The target is the phosphohistidine phosphatase SixA from Opitutae. Its binding site spans helices, strands and loops, with several acidic side chains around a largely nonpolar patch. The binder is a 125-residue nanobody.

Target sequence: MKVYLLRHAQAEPGFPDAERKLTEKGCRDVEKLGALLRGKDDFRPEHTWVSPLLRAEETASVFLQALGMAHASVQQKEEASLEPDRDPLPLVDLLSALEEDVLLVGHNPNLEILSSLLISGERYRSRIYLKTCSLVCLEWLPQPDHGQSGICALRWVLDPRLI

Starting nanobody: EVQLVESGGGVVQPGGSLRLSCAASGFTFSEKIMYWYRQAAGIERELIAYIRSSGSTSYVDSVKGRFTISRDNSENTMYLQMNSLRAEDTGLYYCARRKFNFFYNSRFENLVFHWGQGTLVTVSS

Folding the sequences together gives this model.
Amino acid sequence: MKVYLLRHAQAEPGFPDAERKLTEKGCRDVEKLGALLRGKDDFRPEHTWVSPLLRAEETASVFLQALGMAHASVQQKEEASLEPDRDPLPLVDLLSALEEDVLLVGHNPNLEILSSLLISGERYRSRIYLKTCSLVCLEWLPQPDHGQSGICALRWVLDPRLI
Amino acid sequence: EVQLVESGGGVVQPGGSLRLSCAASGFTFSEKIMYWYRQAAGIERELIAYIRSSGSTSYVDSVKGRFTISRDNSENTMYLQMNSLRAEDTGLYYCARRKFNFFYNSRFENLVFHWGQGTLVTVSS
Repeated sequence: MKVYLLRHAQAEPGFPDAERKLTEKGCRDVEKLGALLRGKDDFRPEHTWVSPLLRAEETASVFLQALGMAHASVQQKEEASLEPDRDPLPLVDLLSALEEDVLLVGHNPNLEILSSLLISGERYRSRIYLKTCSLVCLEWLPQPDHGQSGICALRWVLDPRLI
Repeated sequence: EVQLVESGGGVVQPGGSLRLSCAASGFTFSEKIMYWYRQAAGIERELIAYIRSSGSTSYVDSVKGRFTISRDNSENTMYLQMNSLRAEDTGLYYCARRKFNFFYNSRFENLVFHWGQGTLVTVSS
């Protein structure tokens, strides 16, 4: 099982925070990322979990459109545990119940802490720095040790600034 | 089907208090950001406050310190406690949630909400 972490793209400043929209540059970065991955057999998340903040919803929308994925081919939900100030630990339990690839669209520090929990079992041990619109691929290990739940290996990171 | 039903509106004198309720059904209420808007006669709906699933709140300046938004996820209900009411607080009060849809306008120039039918608050002496 693959777990993909996508930090929302660059957003406009302003009020209310929950309704900050993506910038034009933010939209272009997401489109570049989707175009790179479009048509790749290895990149086909069956689930998309999205923070309820608008900048995350817009990032998910632009990304899935750029991938060319049909609305009906992706199981979508809003997931409040992806909000920037939420503890991501409950997400580890939710992910352990999945058997299909999942895309999580969210924020820092939530996603950076989640990546450390998934890789190392500790919130601040693994340091994977996520700039806006960075995409991380984690692979869920097929045979967890007894007393351990879902240890991931980092497969790759994509930064749209490099493409 | 998403349903949002407001209640608790009424007539009150300036300086008075009211508590509005929004009963929600047809979605996972605990996962959603919930909003209060109001509409005075002849003007567009304006945002008053919102509350995240975490309970974190945000208010427009005109109501800070007078209004308190809260939620009870076990009852699928959001509340607006309105104190120190003023004549300019008169209007139709709506609860709302944003629609989640990947295929709406990707530039998000038009936010799409589910709205309740509203509850009327009249502040008059």

Residues are numbered sequentially along each chain, not by an antibody scheme. Swaps always refer to the binder and are made on the parent sequence, the best design so far. All structures and outcomes are model predictions, so experiments might show different effects on binding.

## Round 1

With K32N+S53K, the design ranks worse. In the parent sequence, binder K32 forms a salt bridge with target E78, and binder S53 hydrogen-bonds to target E83 and R86. The variant cannot be placed reliably, but removing the bridge and bringing a lysine near an arginine are both plausible costs.

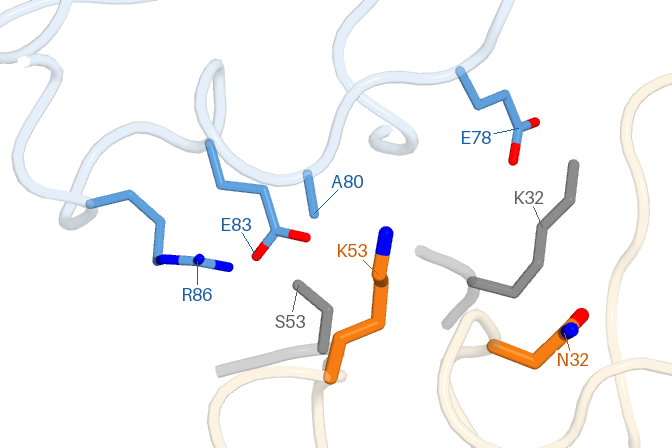
K32N+S53K near target E78, A80, E83 and R86, with old side chains gray, new ones orange and target residues blue. Throughout, dashed lines are the polar contacts of just the one model drawn; the text goes by what most predictions agree on, which may be fewer bonds.

## Round 2

E31D+K32H+R52T increases predicted affinity and is carried forward. Binder D31 avoids the close approach its predecessor makes to target E79, perhaps easing repulsion. Binder H32 hydrogen-bonds to target E78 in place of the salt bridge, while T52 gives up the arginine's bridges to target E83 and D85. The design improves despite losing these charge pairs, though no single swap can be credited.

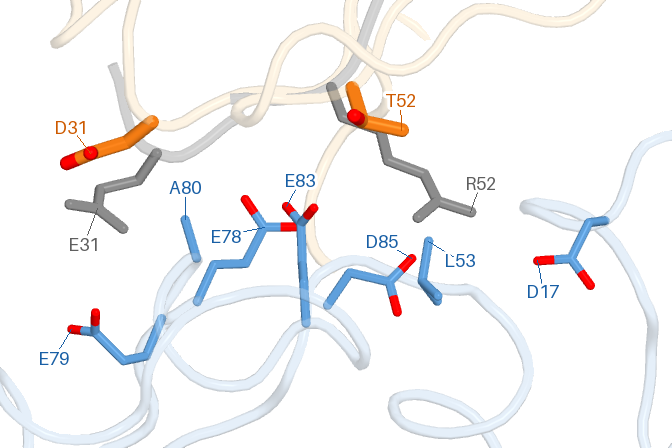
E31D and R52T near target E79, A80, E83 and D85.

## Round 3

F113W makes the modelled interaction much stronger and joins the parent sequence. The phenylalanine only grazes target E19, and the tryptophan has no consistent target contact, so direct contacts do not explain the gain. The effect may be indirect: binder Y35 and T52 gain hydrogen bonds to target E19 and E83, respectively, although others disappear.

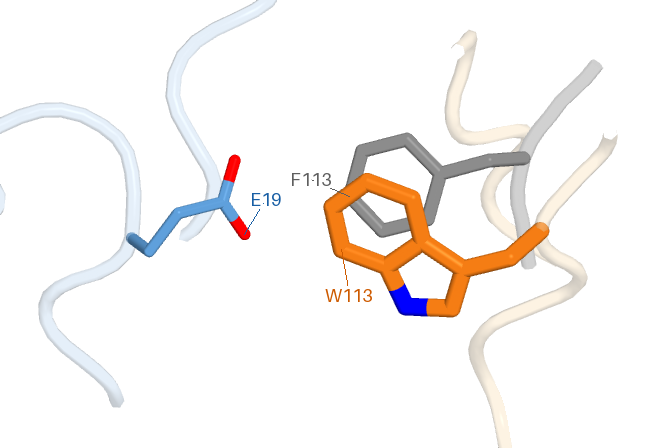
F113W beside target E19.

## Round 4

Y35H+T52A+F102W ranks far worse. Binder H35 keeps the hydrogen bond to target E19 without the tyrosine's packing, and alanine loses the bond to target E83. Binder W102 still covers the nonpolar patch but lacks the backbone hydrogen bond to target S61. Any of these losses could contribute.

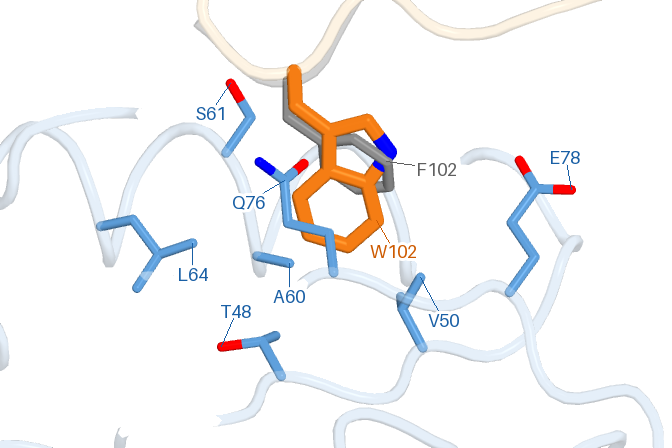
F102W among target V50, A60, S61, L64 and Q76.

## Round 5

Y104L leaves predicted affinity essentially unchanged and is not kept. A backbone hydrogen bond from binder Y104 to target Q65 disappears, and leucine finds no lasting partner, suggesting that this position contributes little in this parent sequence.

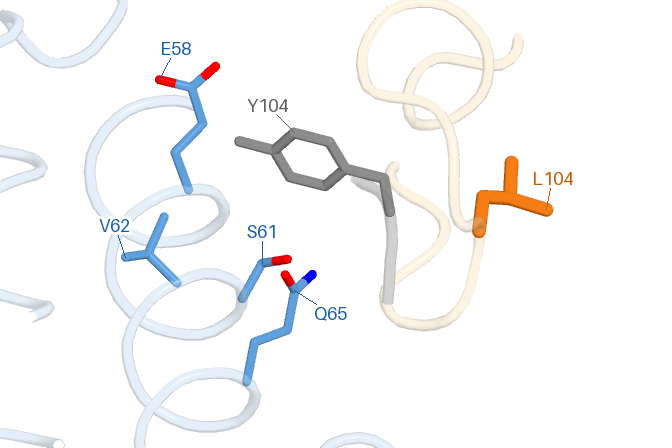
Y104L near target E58, S61, V62 and Q65.

## Round 6

Predicted affinity decreases sharply with F103W+N110D+L111F. Binder W103 retains its packing and adds a hydrogen bond to target Q76, binder F111 rests against target L54, and position 110 remains without a steady contact. These local contacts do not explain the decline. The loss of hydrogen bonds from CDR2 to target E83 may matter, as may added negative charge near an acidic site.

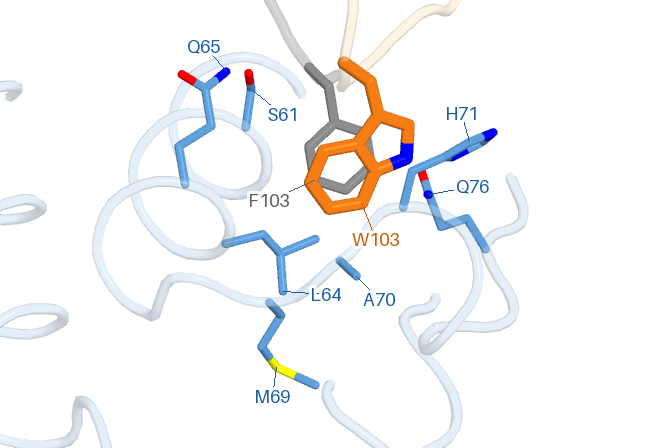
F103W against target L64, A70, H71 and Q76.

## Round 7

Y35T+Y59W greatly weakens the modelled interaction. In the parent sequence, binder Y35 both packs against and hydrogen-bonds to target E19, whereas Y59 only brushes target F15. Threonine may be too short to replace the tyrosine, but no dependable binding geometry emerges to support that reading.

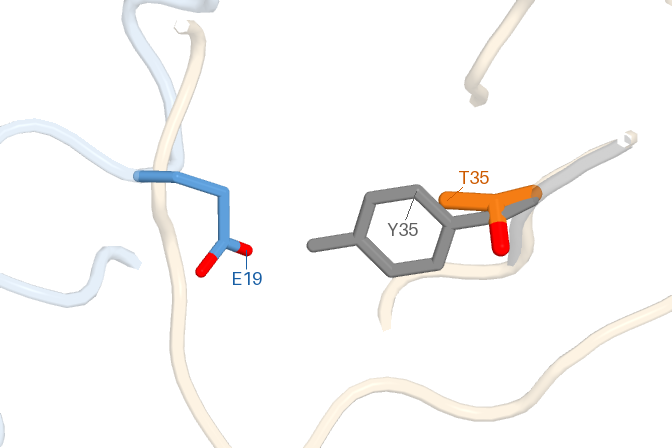
Y35T beside target E19, with the variant laid onto the parent's pose.

## Round 8

F102L+S106P ranks better, and both swaps are carried forward. Binder L102 adds packing against target T48 and L64 and makes backbone hydrogen bonds to both target S61 and Q76. Binder P106 lies against target E58, S61 and V62, where serine has no stable contact. A compact leucine may fit the patch more closely, and proline may stiffen CDR3, but their contributions cannot be separated.

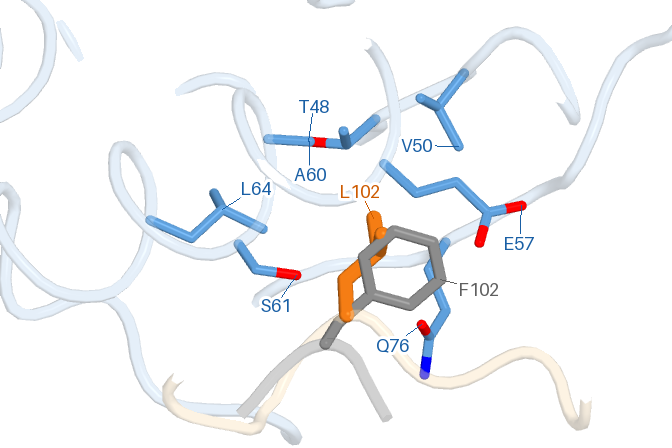
F102L among target T48, V50, A60, S61, L64 and Q76.

## Round 9

After T52R+L102R+F103K, predicted affinity decreases steeply. Binder R52 regains a salt bridge with target D85, but the broad packing of positions 102 and 103 shrinks to target Q76 and H71, respectively. Charged groups are costly to bury and probably suit this patch poorly.

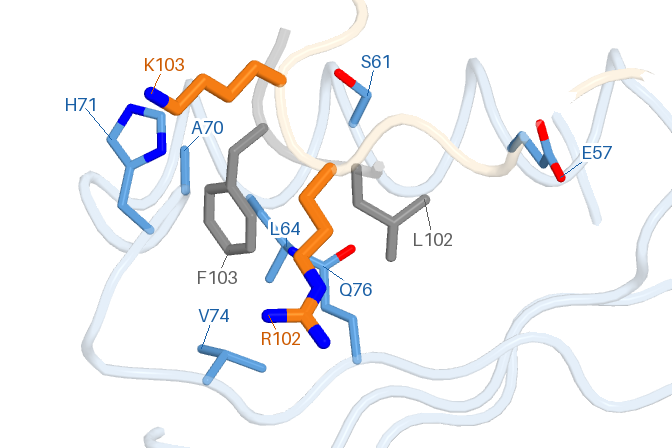
L102R and F103K near target L64, A70, H71, V74 and Q76.

## Round 10

Y35N+P106M+W113R ranks far worse. Binder W113, which by now packs against target E19, gives way to an arginine that forms a salt bridge there. However, binder N35 scarcely reaches that glutamate, and M106 loses the proline's contacts with target E58 and V62. The new charge pair apparently cannot offset the accompanying losses.

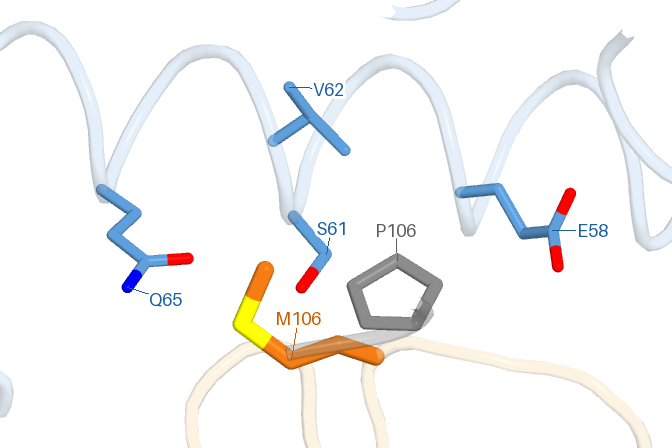
P106M beside target E58, S61 and V62.

## Round 11

L102Y alone makes the modelled interaction much weaker. Tyrosine reaches target H71 and Q65 but loses packing against target T48 and E57 and the backbone bond to Q76. Binder F100, F103 and P106 also shed contacts, suggesting that the larger ring disturbs the fit of the surrounding loop.

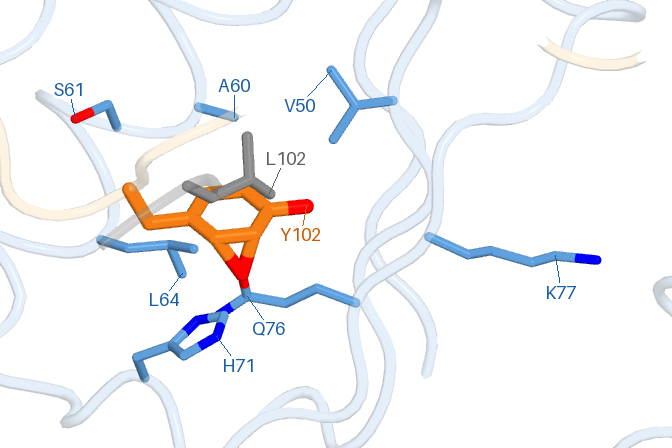
L102Y among target V50, A60, L64, H71 and Q76.

## Round 12

T52I+Y59Q+L102F decreases predicted affinity. Binder positions 52 and 59 stay at the margin of the interface, while F102 loses the leucine's contacts with target T48 and E57 and its backbone bond to Q76. The resemblance to L102Y points to the ring, although the other swaps may contribute.

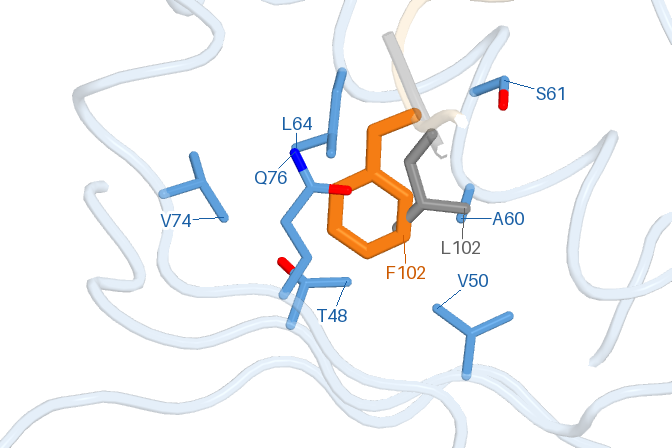
L102F among target T48, V50, A60, L64 and Q76.

## Round 13

The Y50R+S54D variant ranks far worse. Binder R50 and D54 form salt bridges with target E83 and R86, respectively, but the nanobody shifts. The tyrosine's packing against target P16 and A18 and its bond to the A18 backbone vanish, as does the hold of binder Y35 on target E19. That loop seems to matter more than the new bridges.

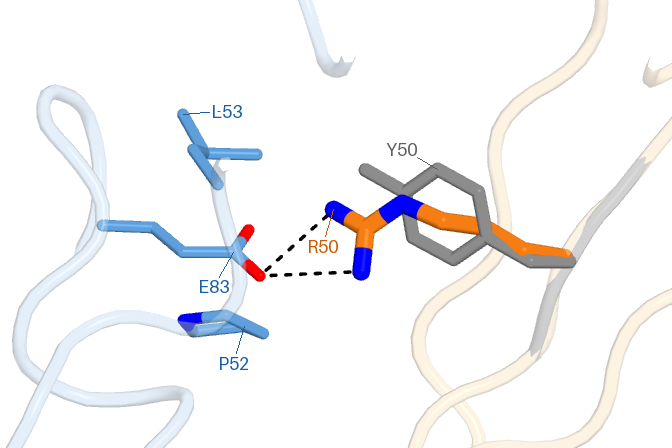
Y50R near target P52, L53 and E83, with the old binder laid onto the new pose.

## Round 14

The modelled interaction gets far weaker with R98I+F103N. In the parent sequence, binder R98 bridges target E19 and E57 and hydrogen-bonds to the target P52 backbone, while binder F103 covers target L64, A70 and V74. The variant's placement is uncertain, but isoleucine cannot supply those polar bonds, and asparagine offers little nonpolar surface.

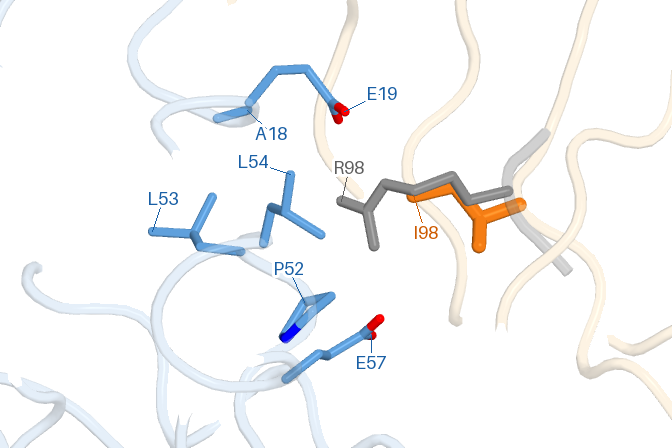
R98I near target E19, P52, L54 and E57, with the variant laid onto the parent's pose.

## Round 15

I33R+R98H brings a large decrease in predicted affinity. Binder I33 ordinarily lies against target P52, a nonpolar contact that arginine may suit poorly. Histidine, shorter and mostly neutral, is unlikely to reproduce the salt bridges of binder R98. Without a trustworthy model of the complex, both explanations remain tentative.

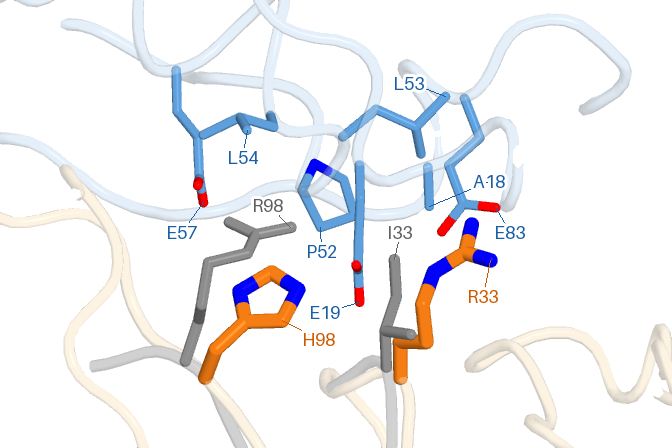
I33R+R98H near target E19, P52, L53 and E57.

## Round 16

With H32K+S53T+L111P, predicted affinity increases, and the swaps are kept. Binder K32 restores the salt bridge to target E78. Binder T53 preserves the serine's hydrogen bonds to target E83 and R86 while adding packing against A80 and E83, and binder P111 touches target L54 more lightly than leucine does. The first two swaps offer plausible explanations, but none is tested alone.

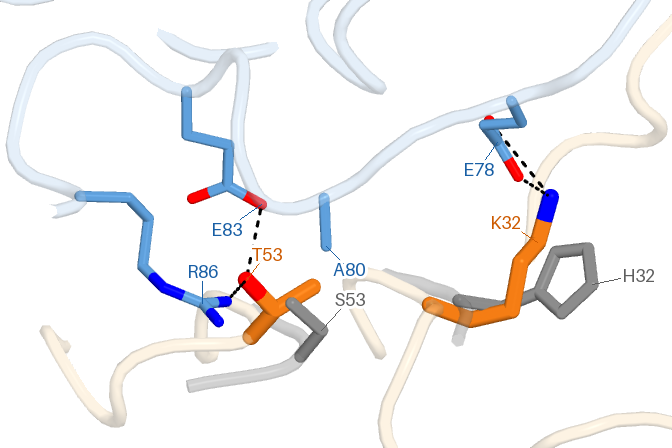
H32K and S53T near target E78, A80, E83 and R86.

## The resulting design

The round 16 design is the best overall and ranks far better than the start. It carries E31D+T52 in place of the original glutamate and arginine, together with S53T+F102L+S106P+L111P+F113W, while position 32 has returned to lysine.

Final nanobody: EVQLVESGGGVVQPGGSLRLSCAASGFTFSDKIMYWYRQAAGIERELIAYITTSGSTSYVDSVKGRFTISRDNSENTMYLQMNSLRAEDTGLYYCARRKFNLFYNPRFENPVWHWGQGTLVTVSS

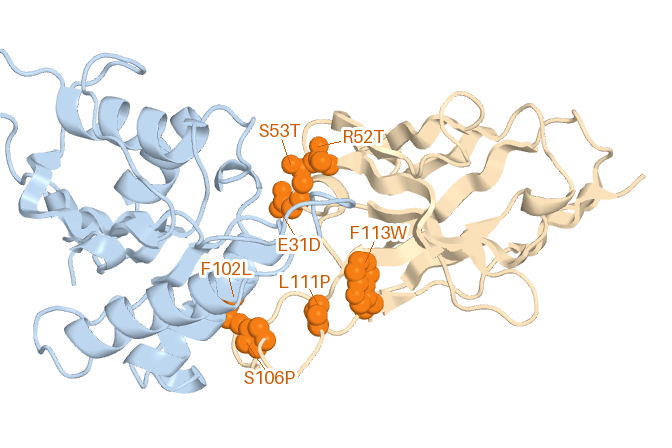
The final complex, with the target pale blue, the binder pale orange and side chains that differ from the start as orange spheres.

## What the predictions favor

The predictions favor a nonpolar CDR3 surface: binder F100 against the target strands, a compact leucine at 102, phenylalanine at 103 and proline against the helix at 106. Tryptophan is preferred to phenylalanine at 113, though the reason is unclear.

Around this patch, the better designs retain specific polar pairings. Binder R98 reaches target E19 and E57, binder K32 pairs with target E78, and a small hydroxyl side chain at binder position 53 serves both target E83 and R86. Binder Y35 and Y50 hold the target loop from P16 to E19, supported by framework L47 and V60 against target F15.

The clearest swap to avoid is tyrosine for leucine at 102. Combined swaps also argue against other rings there, charges at 102 or 103, shorter side chains at 35 or 98, and new salt bridges gained at the expense of established packing.